Reading an antibody interface against a plasmid stabilization protein, one substitution at a time

Target, the bacterial protein Plasmid stabilization system (possibly one domain of it): MPAVVRPTSAACADLLAAHDWYEHQSPGLGKDFVRMADAAFAGITRQPLLFPPVHRGLRRVLLRRFPYAVYYRVDDDAIRVIAVLHTAMDLGRLGER
Starting binder, an antibody Fv made of a VH and a VL domain: VH: QVQLVQSGGGVVQPGRSLKLSCLASGYSISVYFMNWVKQRPGRGLEWIGRIDPEVDQTHYNQDFKDRFTISRDKSKNTLYLQMNSLRPEDTAVYYCARSQLFLFDDWGQGTLVTVSS VL: DIQMTQSPSTLSASVGDRVTITCKASENVDIFFSWYQQKPGKAPKLLIYGARYKDTGVPSRFSGSGSGTDFTLTISSLQPDDFATYYCGQLYSTPFTFGQGTKVEVK

Backbone model:
């Protein structure tokens, strides 16, 4: 099993967008969001197959404290994070990733 | 207020061992990846490794893996670096640091280790 | 390993100058990039994370830009407190690596 989590450029943009939004709500909240995302990435690395697929081989893990989910797939050479999206968002957006 | 306070340095002879300590206050070390970083004069910063917040899984820079061991005592909120078979090139200031996805945001004050005959 | 190369290694400047430091990664590190300030006898201090976000308490004269492989730290008007050594660092891939440092010194 791959041990390295590699976010796509789109997932990185998702992280920055969420960070910016939370930091604007309250100073320091963006860093708190990043900490929860980091914890999620670490959990994915430990047990990449723990959560069942939700769509076409993509798996999902929820962030603590924040209504966001990390969407990823397990490839032969890496665990690829495809998106970090608000849980209320339409999963159809994943089709373009 | 968050703080990392380091101890355990000193002057030692080549081939000896030394254990560095890093005490955290204001937060639990079981919540963050904790790291060690080496700085020799004029050589910049060199990452040694880190320990996982939830389990005692460690990740090392291969240059240090065979001689250096990272550990922690959660009950004392303390991170450790065990340094074995010390060489003169290990002479440096050693920092503990807390990390997250993009950053090292809390650094200890540094501990000088001098390895000389 | 991802190599981080800073430019210049040493920079002589006067109070009030605009200072620009660059850092180039040997591989794409996207936004997993940060800048640190270190004064003699002190630990490094985080300045910029995610390539462009100032840490709490960092003066507005500091700014970061770039993504991927090319990154820039700018000090818009150098102050006496800013004479220090600056390091870039990547946390994209282990081993995490730092640039060799840029010493900003009095002209």
């Amino acid at each position: 099993m791959p041990a390295v989590v590699r976010p796509t450029s789109a997932a990185c943009a998702d992280l920055l967008a969420a960070h910016d939004w939370y930091e604007h709500q309250s100073p320091g909240l963006g860093k708190d969001f990043v900490r929860m995302a980091d914890a999620a990435f670490a959990g994915i690395t430990r047990q990449p197959l723990l959560f069942p697929p939700v769509h076409r081989g993509l798996r999902r893990v929820l962030l603590r404290r924040f209504p966001y989910a990390v969407y990823y797939r397990v490839d032969d050479d890496a665990i690829r994070v495809i998106a970090v999206l608000h849980t209320a968002m339409d999963l159809g957006r994943l089709g373009e990733r | 207020q968050v703080q990392l306070v380091q101890s355990g340095g000193g002057v030692v002879q080549p081939g000896r061992s030394l254990k560095l300590s890093c005490l955290a206050s204001g937060y639990s070390i079981s919540v963050y990846f904790m790291n060690w970083v080496k700085q020799r004069p004029g050589r910049g910063l060199e990452w040694i490794g880190r320990i996982d917040p939830e389990v005692d899984q460690t990740h090392y820079n291969q240059d240090f893996k065979d001689r250096f061991t990272i550990s922690r005592d959660k009950s004392k909120n303390t991170l450790y670096l065990q340094m074995n078979s010390l060489r003169p090139e290990d002479t440096a200031v050693y920092y503990c640091a807390r990390s997250q996805l993009f950053l090292f945001d809390d650094w200890g004050q540094g501990t000088l280790v001098t390895v000389s005959s | 390993d991802i190599q981080m190369t800073q430019s210049p290694s040493t920079l002589s400047a006067s109070v009030g100058d605009r200072v620009t430091i660059t850092c180039k990664a040997s591989e794409n590190v996207d936004i997993f990039f940060s800048w640190y300030q270190q004064k003699p006898g002190k630990a490094p201090k985080l300045l910029i994370y995610g390539a462009r976000y100032k840490d709490t308490g960092v003066p507005s004269r500091f700014s970061g830009s770039g993504s991927g492989t090319d990154f820039t730290l700018t000090i818009s008007s150098l102050q006496p407190d800013d004479f220090a050594t600056y390091y870039c660092g990547q946390l994209y891939s282990t081993p995490f690596t730092f640039g060799q440092g840029t010493k900003v010194e009095v002209k």

Residues are numbered sequentially along each chain as shown, so the numbers may differ from those of standard antibody schemes. Every structure and every change in binding described here was computed, the latter from how a structure prediction model rated each variant's interface; nothing was measured.

The site on the target was mostly helical, with a loop near the start of the chain, around A3 to P7, at its edge. It mixed two kinds of surface. The greasy part included C12, L15, L16, V34, A37, F41 and A42. Around it lay charged and polar residues: the basic K31, R35, R46 and R6, the acidic D20 and D38, and H19.

The starting binder addressed both. In VH, L101 in CDR-H3 sat against V34, A37, D38 and F41, while F33 in CDR-H1 rested on A42. VH D52 and E54 in CDR-H2 formed salt bridges with R46, and VH D105 formed one with K31. In VL, I31 and F32 of CDR-L1 covered C12 and its neighbors, Y49 and Y53 reached H19, R52 paired with D20, and D55 paired with K31. Each variant below carried one new substitution and was compared with the incumbent, meaning the best design up to that point.

In the VL Y49H variant, the predicted bond with the target was weaker than in the incumbent. Y49 is a framework residue beside CDR-L2, and the tyrosine had made a hydrogen bond to H19 while packing against H19 and K31. The model could not place the replacement histidine with confidence, so none of those contacts could be counted on. Histidine is smaller than tyrosine and lacks its hydroxyl group, which probably explains the loss. The starting design remained the incumbent.

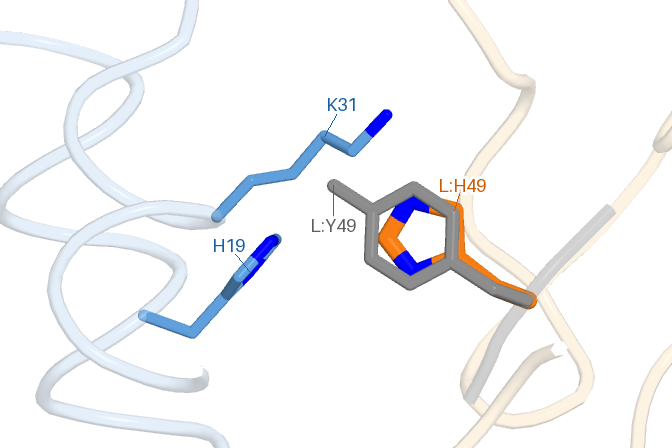
VL Y49H, with the old side chain in gray, the new one in orange, and target residues H19 and K31 in blue. The close-ups each come from a single predicted structure, whose polar contacts are dashed; only those that persist from model to model count as bonds in the text.

VH Q100I was predicted to have no real effect on binding. Position 100 lies in CDR-H3, where the glutamine had packed against R35. The isoleucine kept that contact and added V34. Nearby, VH L103 picked up packing on K31 while VH L101 lost its contact with A37. A greasy side chain seems to suit V34, but any benefit may have been offset by the shift at L101. With no predicted gain, the substitution was not carried forward.

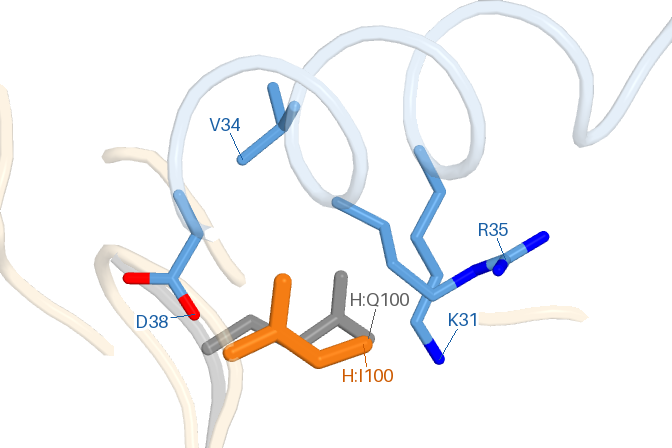
VH Q100I beside target residues K31, V34, R35 and D38.

The modeled complex suggested that VH Q100E, versus the incumbent, loosened binding to the target. This was the same CDR-H3 position, now with an acid in place of the neutral glutamine. The glutamate still packed on R35 and also formed a salt bridge with it, a pairing that would normally look favorable. The listed contacts therefore do not explain the result; one possibility is that the cost of burying a charge here outweighed the new pairing. The incumbent kept its glutamine.

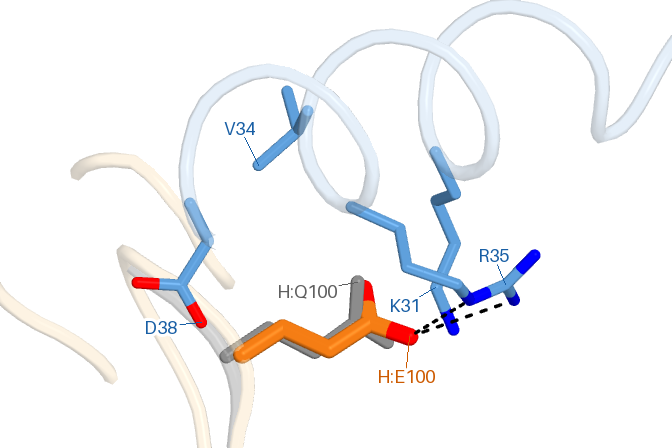
VH Q100E beside target residues K31, V34, R35 and D38.

Variant VH D105A came next, and its predicted affinity decreased relative to the incumbent. D105 sits near the end of CDR-H3, where its negative charge had formed a salt bridge with the target's K31. The alanine made no lasting contact with the target. Its short, uncharged side chain cannot pair with a lysine, and that missing attraction is the likely reason for the drop. The aspartate stayed.

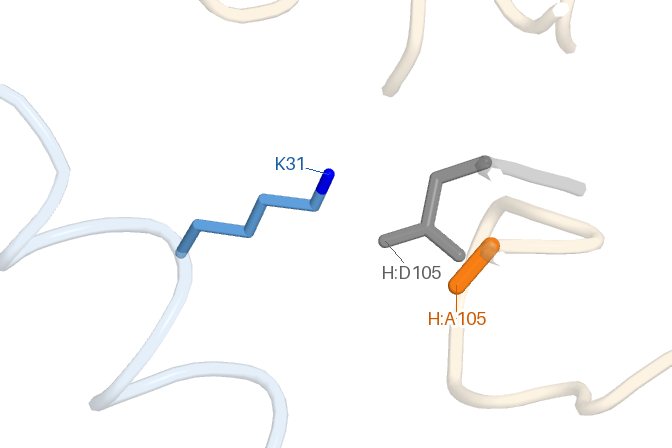
VH D105A beside target residue K31.

The VH F33E variant was also built from the incumbent, and toward the target it was predicted to be the weaker binder. F33, in CDR-H1, had packed its ring on A42. The glutamate gave up that contact and placed its negative charge near the target's D38, which is also negative. In CDR-H2, VH D52 lost its salt bridge with R46, although the backbone of VH P53 gained a hydrogen bond to the same arginine. Repulsion between like charges, together with the lost greasy contact, plausibly accounts for the result. The substitution was dropped.

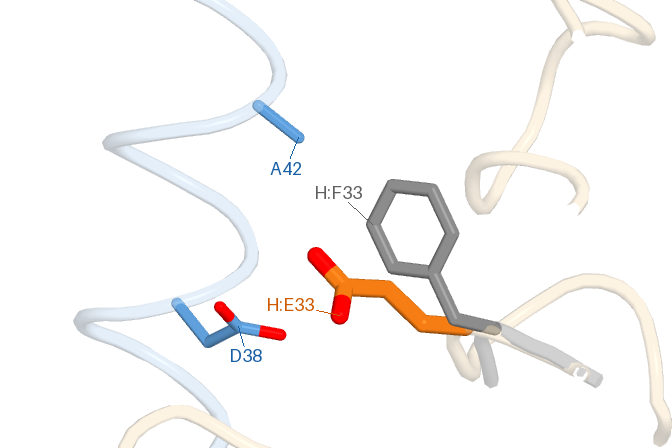
VH F33E beside target residues D38 and A42.

In our computational screen, VH S99V was predicted to weaken binding. S99 opens the part of CDR-H3 that meets the target, and it had only grazed D38. The valine did no more than that. The other changes were mixed: VH D52 now packed on R46 and VH L101 reached L15, but L101 let go of A37. These contacts give no clear reason for the loss. The serine was retained.

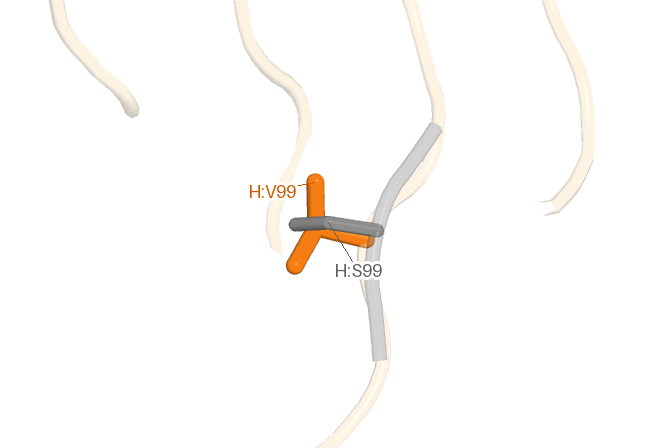
VH S99V, where no target residue lies close enough to be drawn.

In the VH E54Y variant, the predicted bond with the target was about as strong as in the incumbent. E54 belongs to CDR-H2, and the glutamate had both packed on R46 and formed a salt bridge with it. The tyrosine gave up R46 altogether and settled on A39, while VH L101 again lost its contact with A37. Since VH D52 also paired with R46, the charge at position 54 may have been partly redundant. The starting design remained in place.

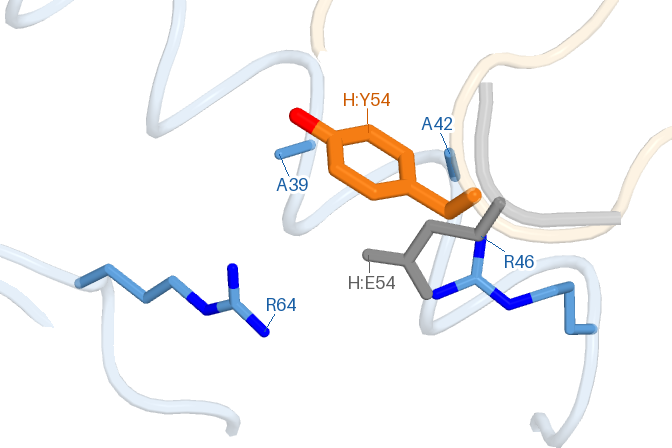
VH E54Y beside target residues A39, A42, R46 and R64.

VL Y53W was predicted to improve binding. Position 53 is in CDR-L2, where the tyrosine had packed on L16, H19 and D20 and formed a hydrogen bond to D20. The tryptophan kept its packing on L16 and H19, kept the hydrogen bond to D20, and added another to H19. Next to it, VL R52 began to pack on L16, while VL I31 lost its contact with C12. Tryptophan offers a larger aromatic surface and can still form hydrogen bonds, which fits a patch where a leucine lies beside polar residues. This variant became the new incumbent.

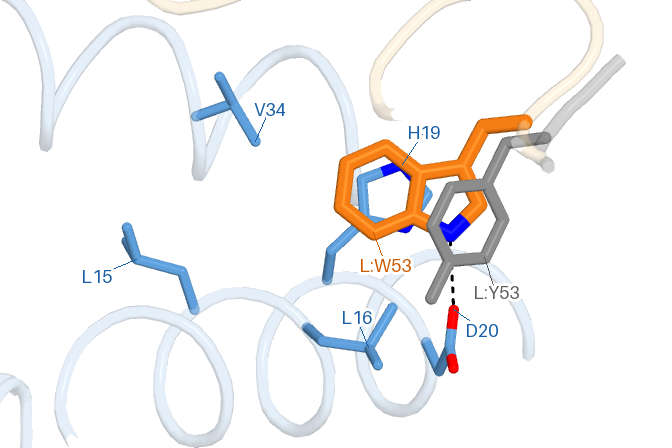
VL Y53W beside target residues L15, L16, H19, D20 and V34.

The modeled complex suggested that VH F33Y, versus the incumbent with VL W53, did not change binding to the target. The tyrosine packed on A42 just as the phenylalanine had. Elsewhere, VH D52 lost its salt bridge with R46, and the backbone of VL Y92 gained a hydrogen bond to R6. Both residues are aromatic and similar in size, so it is reasonable that either would serve against A42. The phenylalanine was kept.

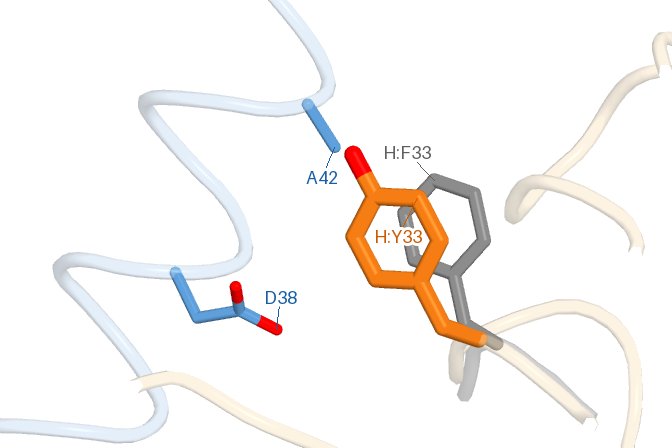
VH F33Y beside target residues D38 and A42.

Variant VL S93D followed, with predicted affinity increased relative to the incumbent. S93 lies in CDR-L3, and the serine had made no lasting contact with the target. The aspartate packed on R6 and formed a salt bridge with it. In CDR-H2, the side chain of VH R50 gained a hydrogen bond to the backbone of A3, and VH H59 began to pack on A3. An acid facing an arginine is a natural match, and it probably contributed to the gain. The design carrying VL W53 and D93 was now the incumbent.

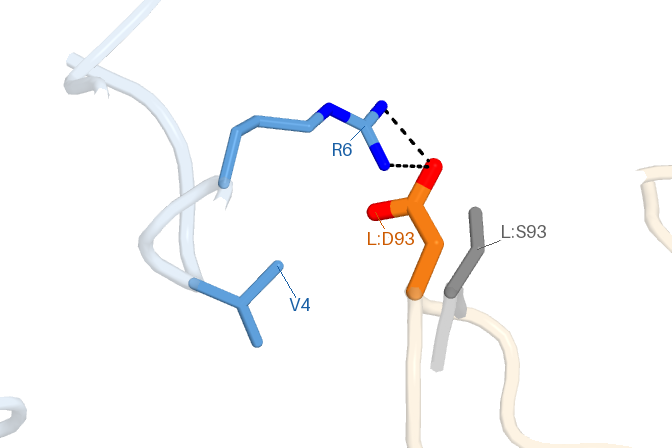
VL S93D beside target residues V4 and R6.

The VH P53E variant was built from that new incumbent. Toward the target, it was predicted to be by far the weaker binder. P53 is in CDR-H2 and had touched R46 only lightly; the glutamate made an equally slight contact with A39. The larger change was nearby, where VH R50 and H59 both lost their contacts with A3. Replacing a rigid proline with a flexible, charged residue may have disturbed the loop that holds them. The proline remained.

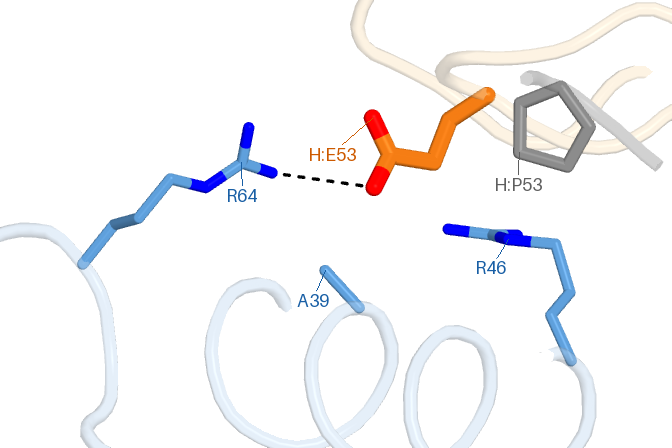
VH P53E beside target residues A39, R46 and R64.

In our computational screen, VL Y92L was predicted to weaken binding. Y92 stands beside D93 in CDR-L3, and its ring had packed on R6. The leucine only skimmed R6 and P7. VL D93 no longer packed on R6, and the contacts of VH R50 and H59 with A3 disappeared as well. Leucine is smaller than tyrosine and has no aromatic ring, so it probably covered this edge of the target less well. The incumbent was unchanged.

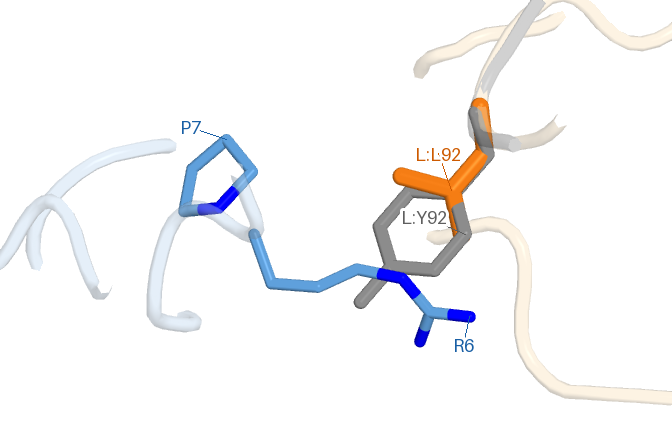
VL Y92L beside target residues R6 and P7.

In the VH E54Q variant, the predicted bond with the target was about as strong as in the incumbent. By this stage the glutamate in CDR-H2 was packing on R46 without a salt bridge, and the glutamine packed on R46 in the same way. The two side chains are nearly the same size, so with no charge pairing to lose, an even result makes sense. The glutamate was left in place.

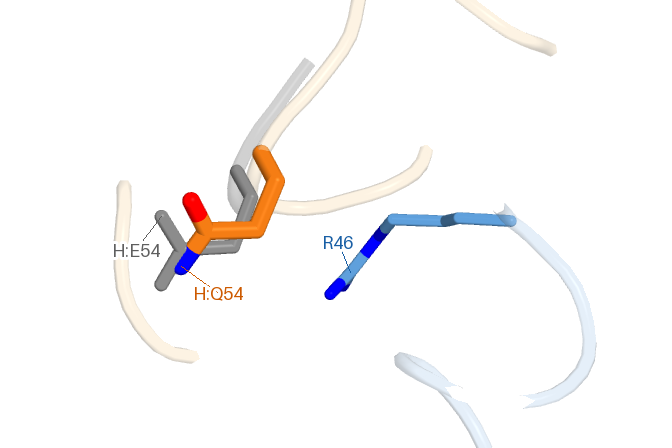
VH E54Q beside target residue R46.

VH Q100K was predicted to weaken binding by a large margin. The glutamine in CDR-H3 had been packing on R35; the lysine packed on D38 instead. Around it, VH F33 lost A42, VH L103 lost its packing on K31, and VH D105 lost its salt bridge with K31. The lysine added positive charge to a region that already held K31 and R35, and repulsion may have helped push the surrounding contacts apart. The substitution was set aside.

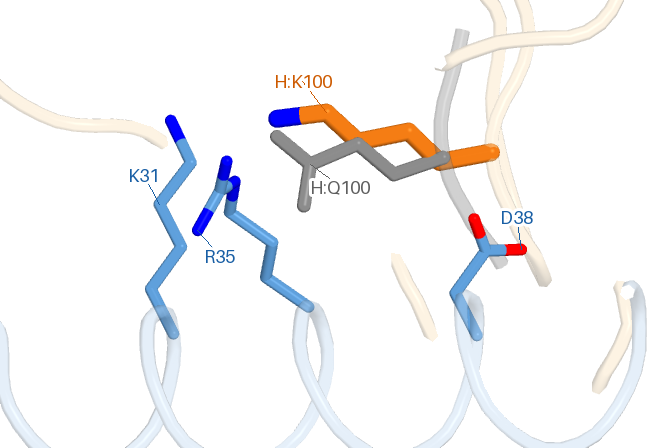
VH Q100K beside target residues K31, R35 and D38.

The modeled complex suggested that VL Y92W, versus the incumbent, tightened binding to the target. At this CDR-L3 position the tyrosine had packed on R6, whereas the tryptophan packed on P7. No other contact was recorded as changing. Tryptophan's larger aromatic face is probably well suited to lying against a proline. The variant was carried forward, so the incumbent now held VL W53, W92 and D93.

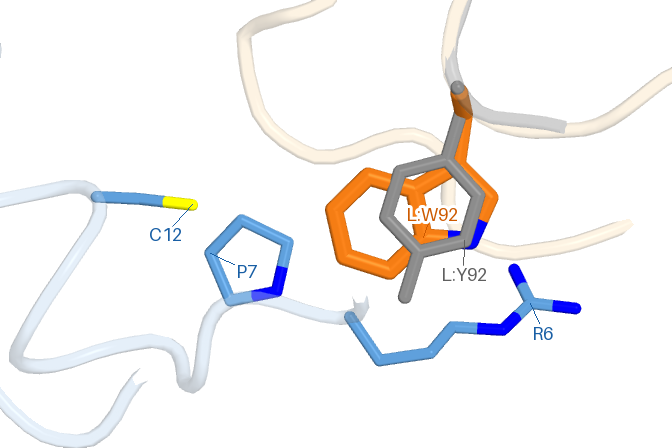
VL Y92W beside target residues R6, P7 and C12.

Variant VH L101Y was built on that design, and its predicted affinity decreased sharply relative to the incumbent. L101, at the center of CDR-H3, had packed on A37, D38 and F41, and its backbone had formed a hydrogen bond to D38. The tyrosine kept the backbone bond and the packing on D38 and F41, lost A37, and reached V4 and V5. VL I31 also regained C12. By count of neighbors nothing looks amiss, so the contacts do not explain the drop; a bulkier, more polar side chain may simply have fitted this greasy spot poorly. The leucine stayed.

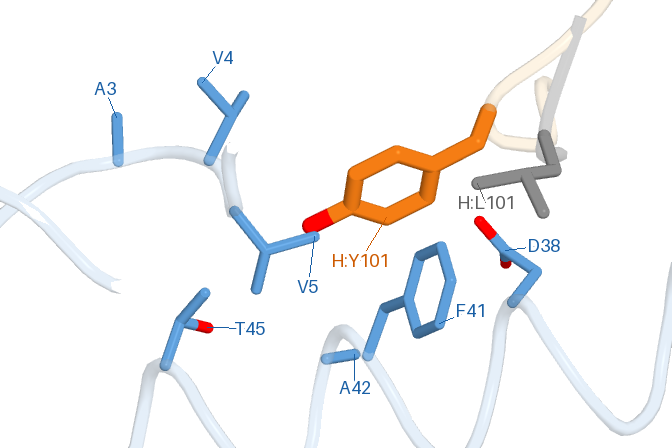
VH L101Y beside target residues A3, V4, V5, D38, F41, A42 and T45.

The VH Q100R variant was likewise built from the incumbent, and toward the target it was predicted to be much the weaker binder. The arginine packed on R35 and D38, but this placed its positive charge close to that of R35. VH Y32 lost its packing on R35, VH F33 lost A42, and VH D105 lost its salt bridge with K31. Repulsion between the two arginines is a likely cause. The glutamine remained.

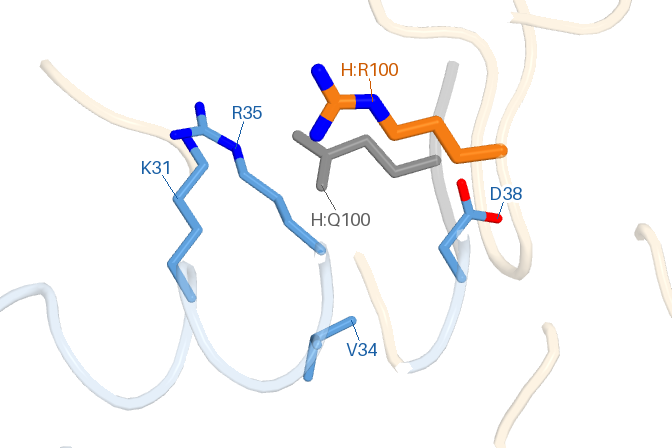
VH Q100R beside target residues K31, V34, R35 and D38.

In our computational screen, VH S99R was predicted to weaken binding greatly. Like the serine before it, the arginine only brushed D38, even though their charges are opposite. In CDR-H2, VH R50 and H59 both lost their contacts with A3. A long, charged side chain may not fit easily at this point in the loop. The serine was kept.

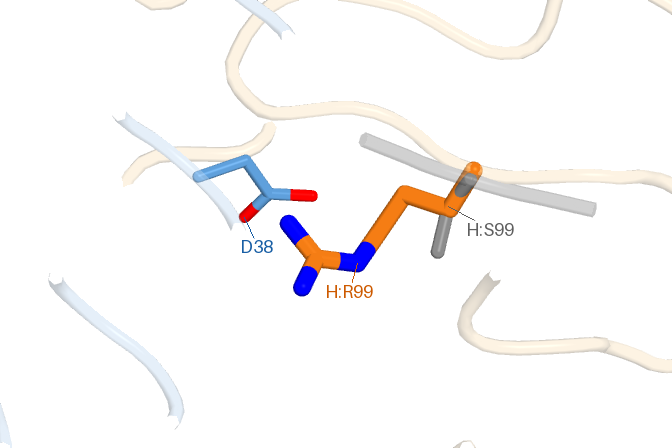
VH S99R beside target residue D38.

The overall best design was therefore the one with VL Y53W/Y92W/D93, the last of these being the S93D substitution, and with VH unchanged from the start. Its predicted binding was far stronger than that of the starting design, and the model was confident in its interface.

Final binder, VH and VL: VH: QVQLVQSGGGVVQPGRSLKLSCLASGYSISVYFMNWVKQRPGRGLEWIGRIDPEVDQTHYNQDFKDRFTISRDKSKNTLYLQMNSLRPEDTAVYYCARSQLFLFDDWGQGTLVTVSS VL: DIQMTQSPSTLSASVGDRVTITCKASENVDIFFSWYQQKPGKAPKLLIYGARWKDTGVPSRFSGSGSGTDFTLTISSLQPDDFATYYCGQLWDTPFTFGQGTKVEVK

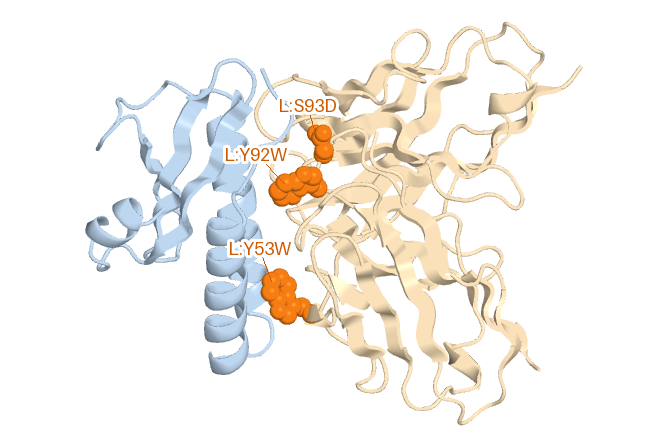
The whole final complex, with the target in pale blue, the binder in pale orange, and the side chains that differ from the start as orange spheres.

Taken together, the predictions favored a binder that matched the two characters of this surface. On the VL side, they favored large aromatic residues at the edge of the site: tryptophan over tyrosine at 53, against L16, H19 and D20, and tryptophan over tyrosine over leucine at 92, beside R6 and P7. An acid at VL 93 was favored over serine, facing R6. Tyrosine was preferred to histidine at VL 49, where it held H19 and K31.

On the VH side, position 101 favored leucine over tyrosine against A37, D38 and F41. Position 33 favored an aromatic ring on A42, with phenylalanine and tyrosine about equal, and disfavored an acid near D38. Position 105 favored an aspartate to pair with K31 over an alanine. Position 100 accepted glutamine or isoleucine beside R35 but disfavored charge of either sign, with the basic residues faring worst.

Some positions mattered despite touching the target very little. Serine was preferred at VH 99 to both valine and arginine, and proline at VH 53 to glutamate, perhaps because these residues help shape their loops. VH 54, by contrast, tolerated glutamate, glutamine or tyrosine. Other contacts, such as VH D52 with R46 and VL D55 with K31, look sensible by charge but were never tested by substitution. The main things to avoid were added positive charge near K31 and R35, negative charge near D38, and the assumption that a new salt bridge always helps: opposite R6 it came with a predicted gain, and opposite R35 with a predicted loss.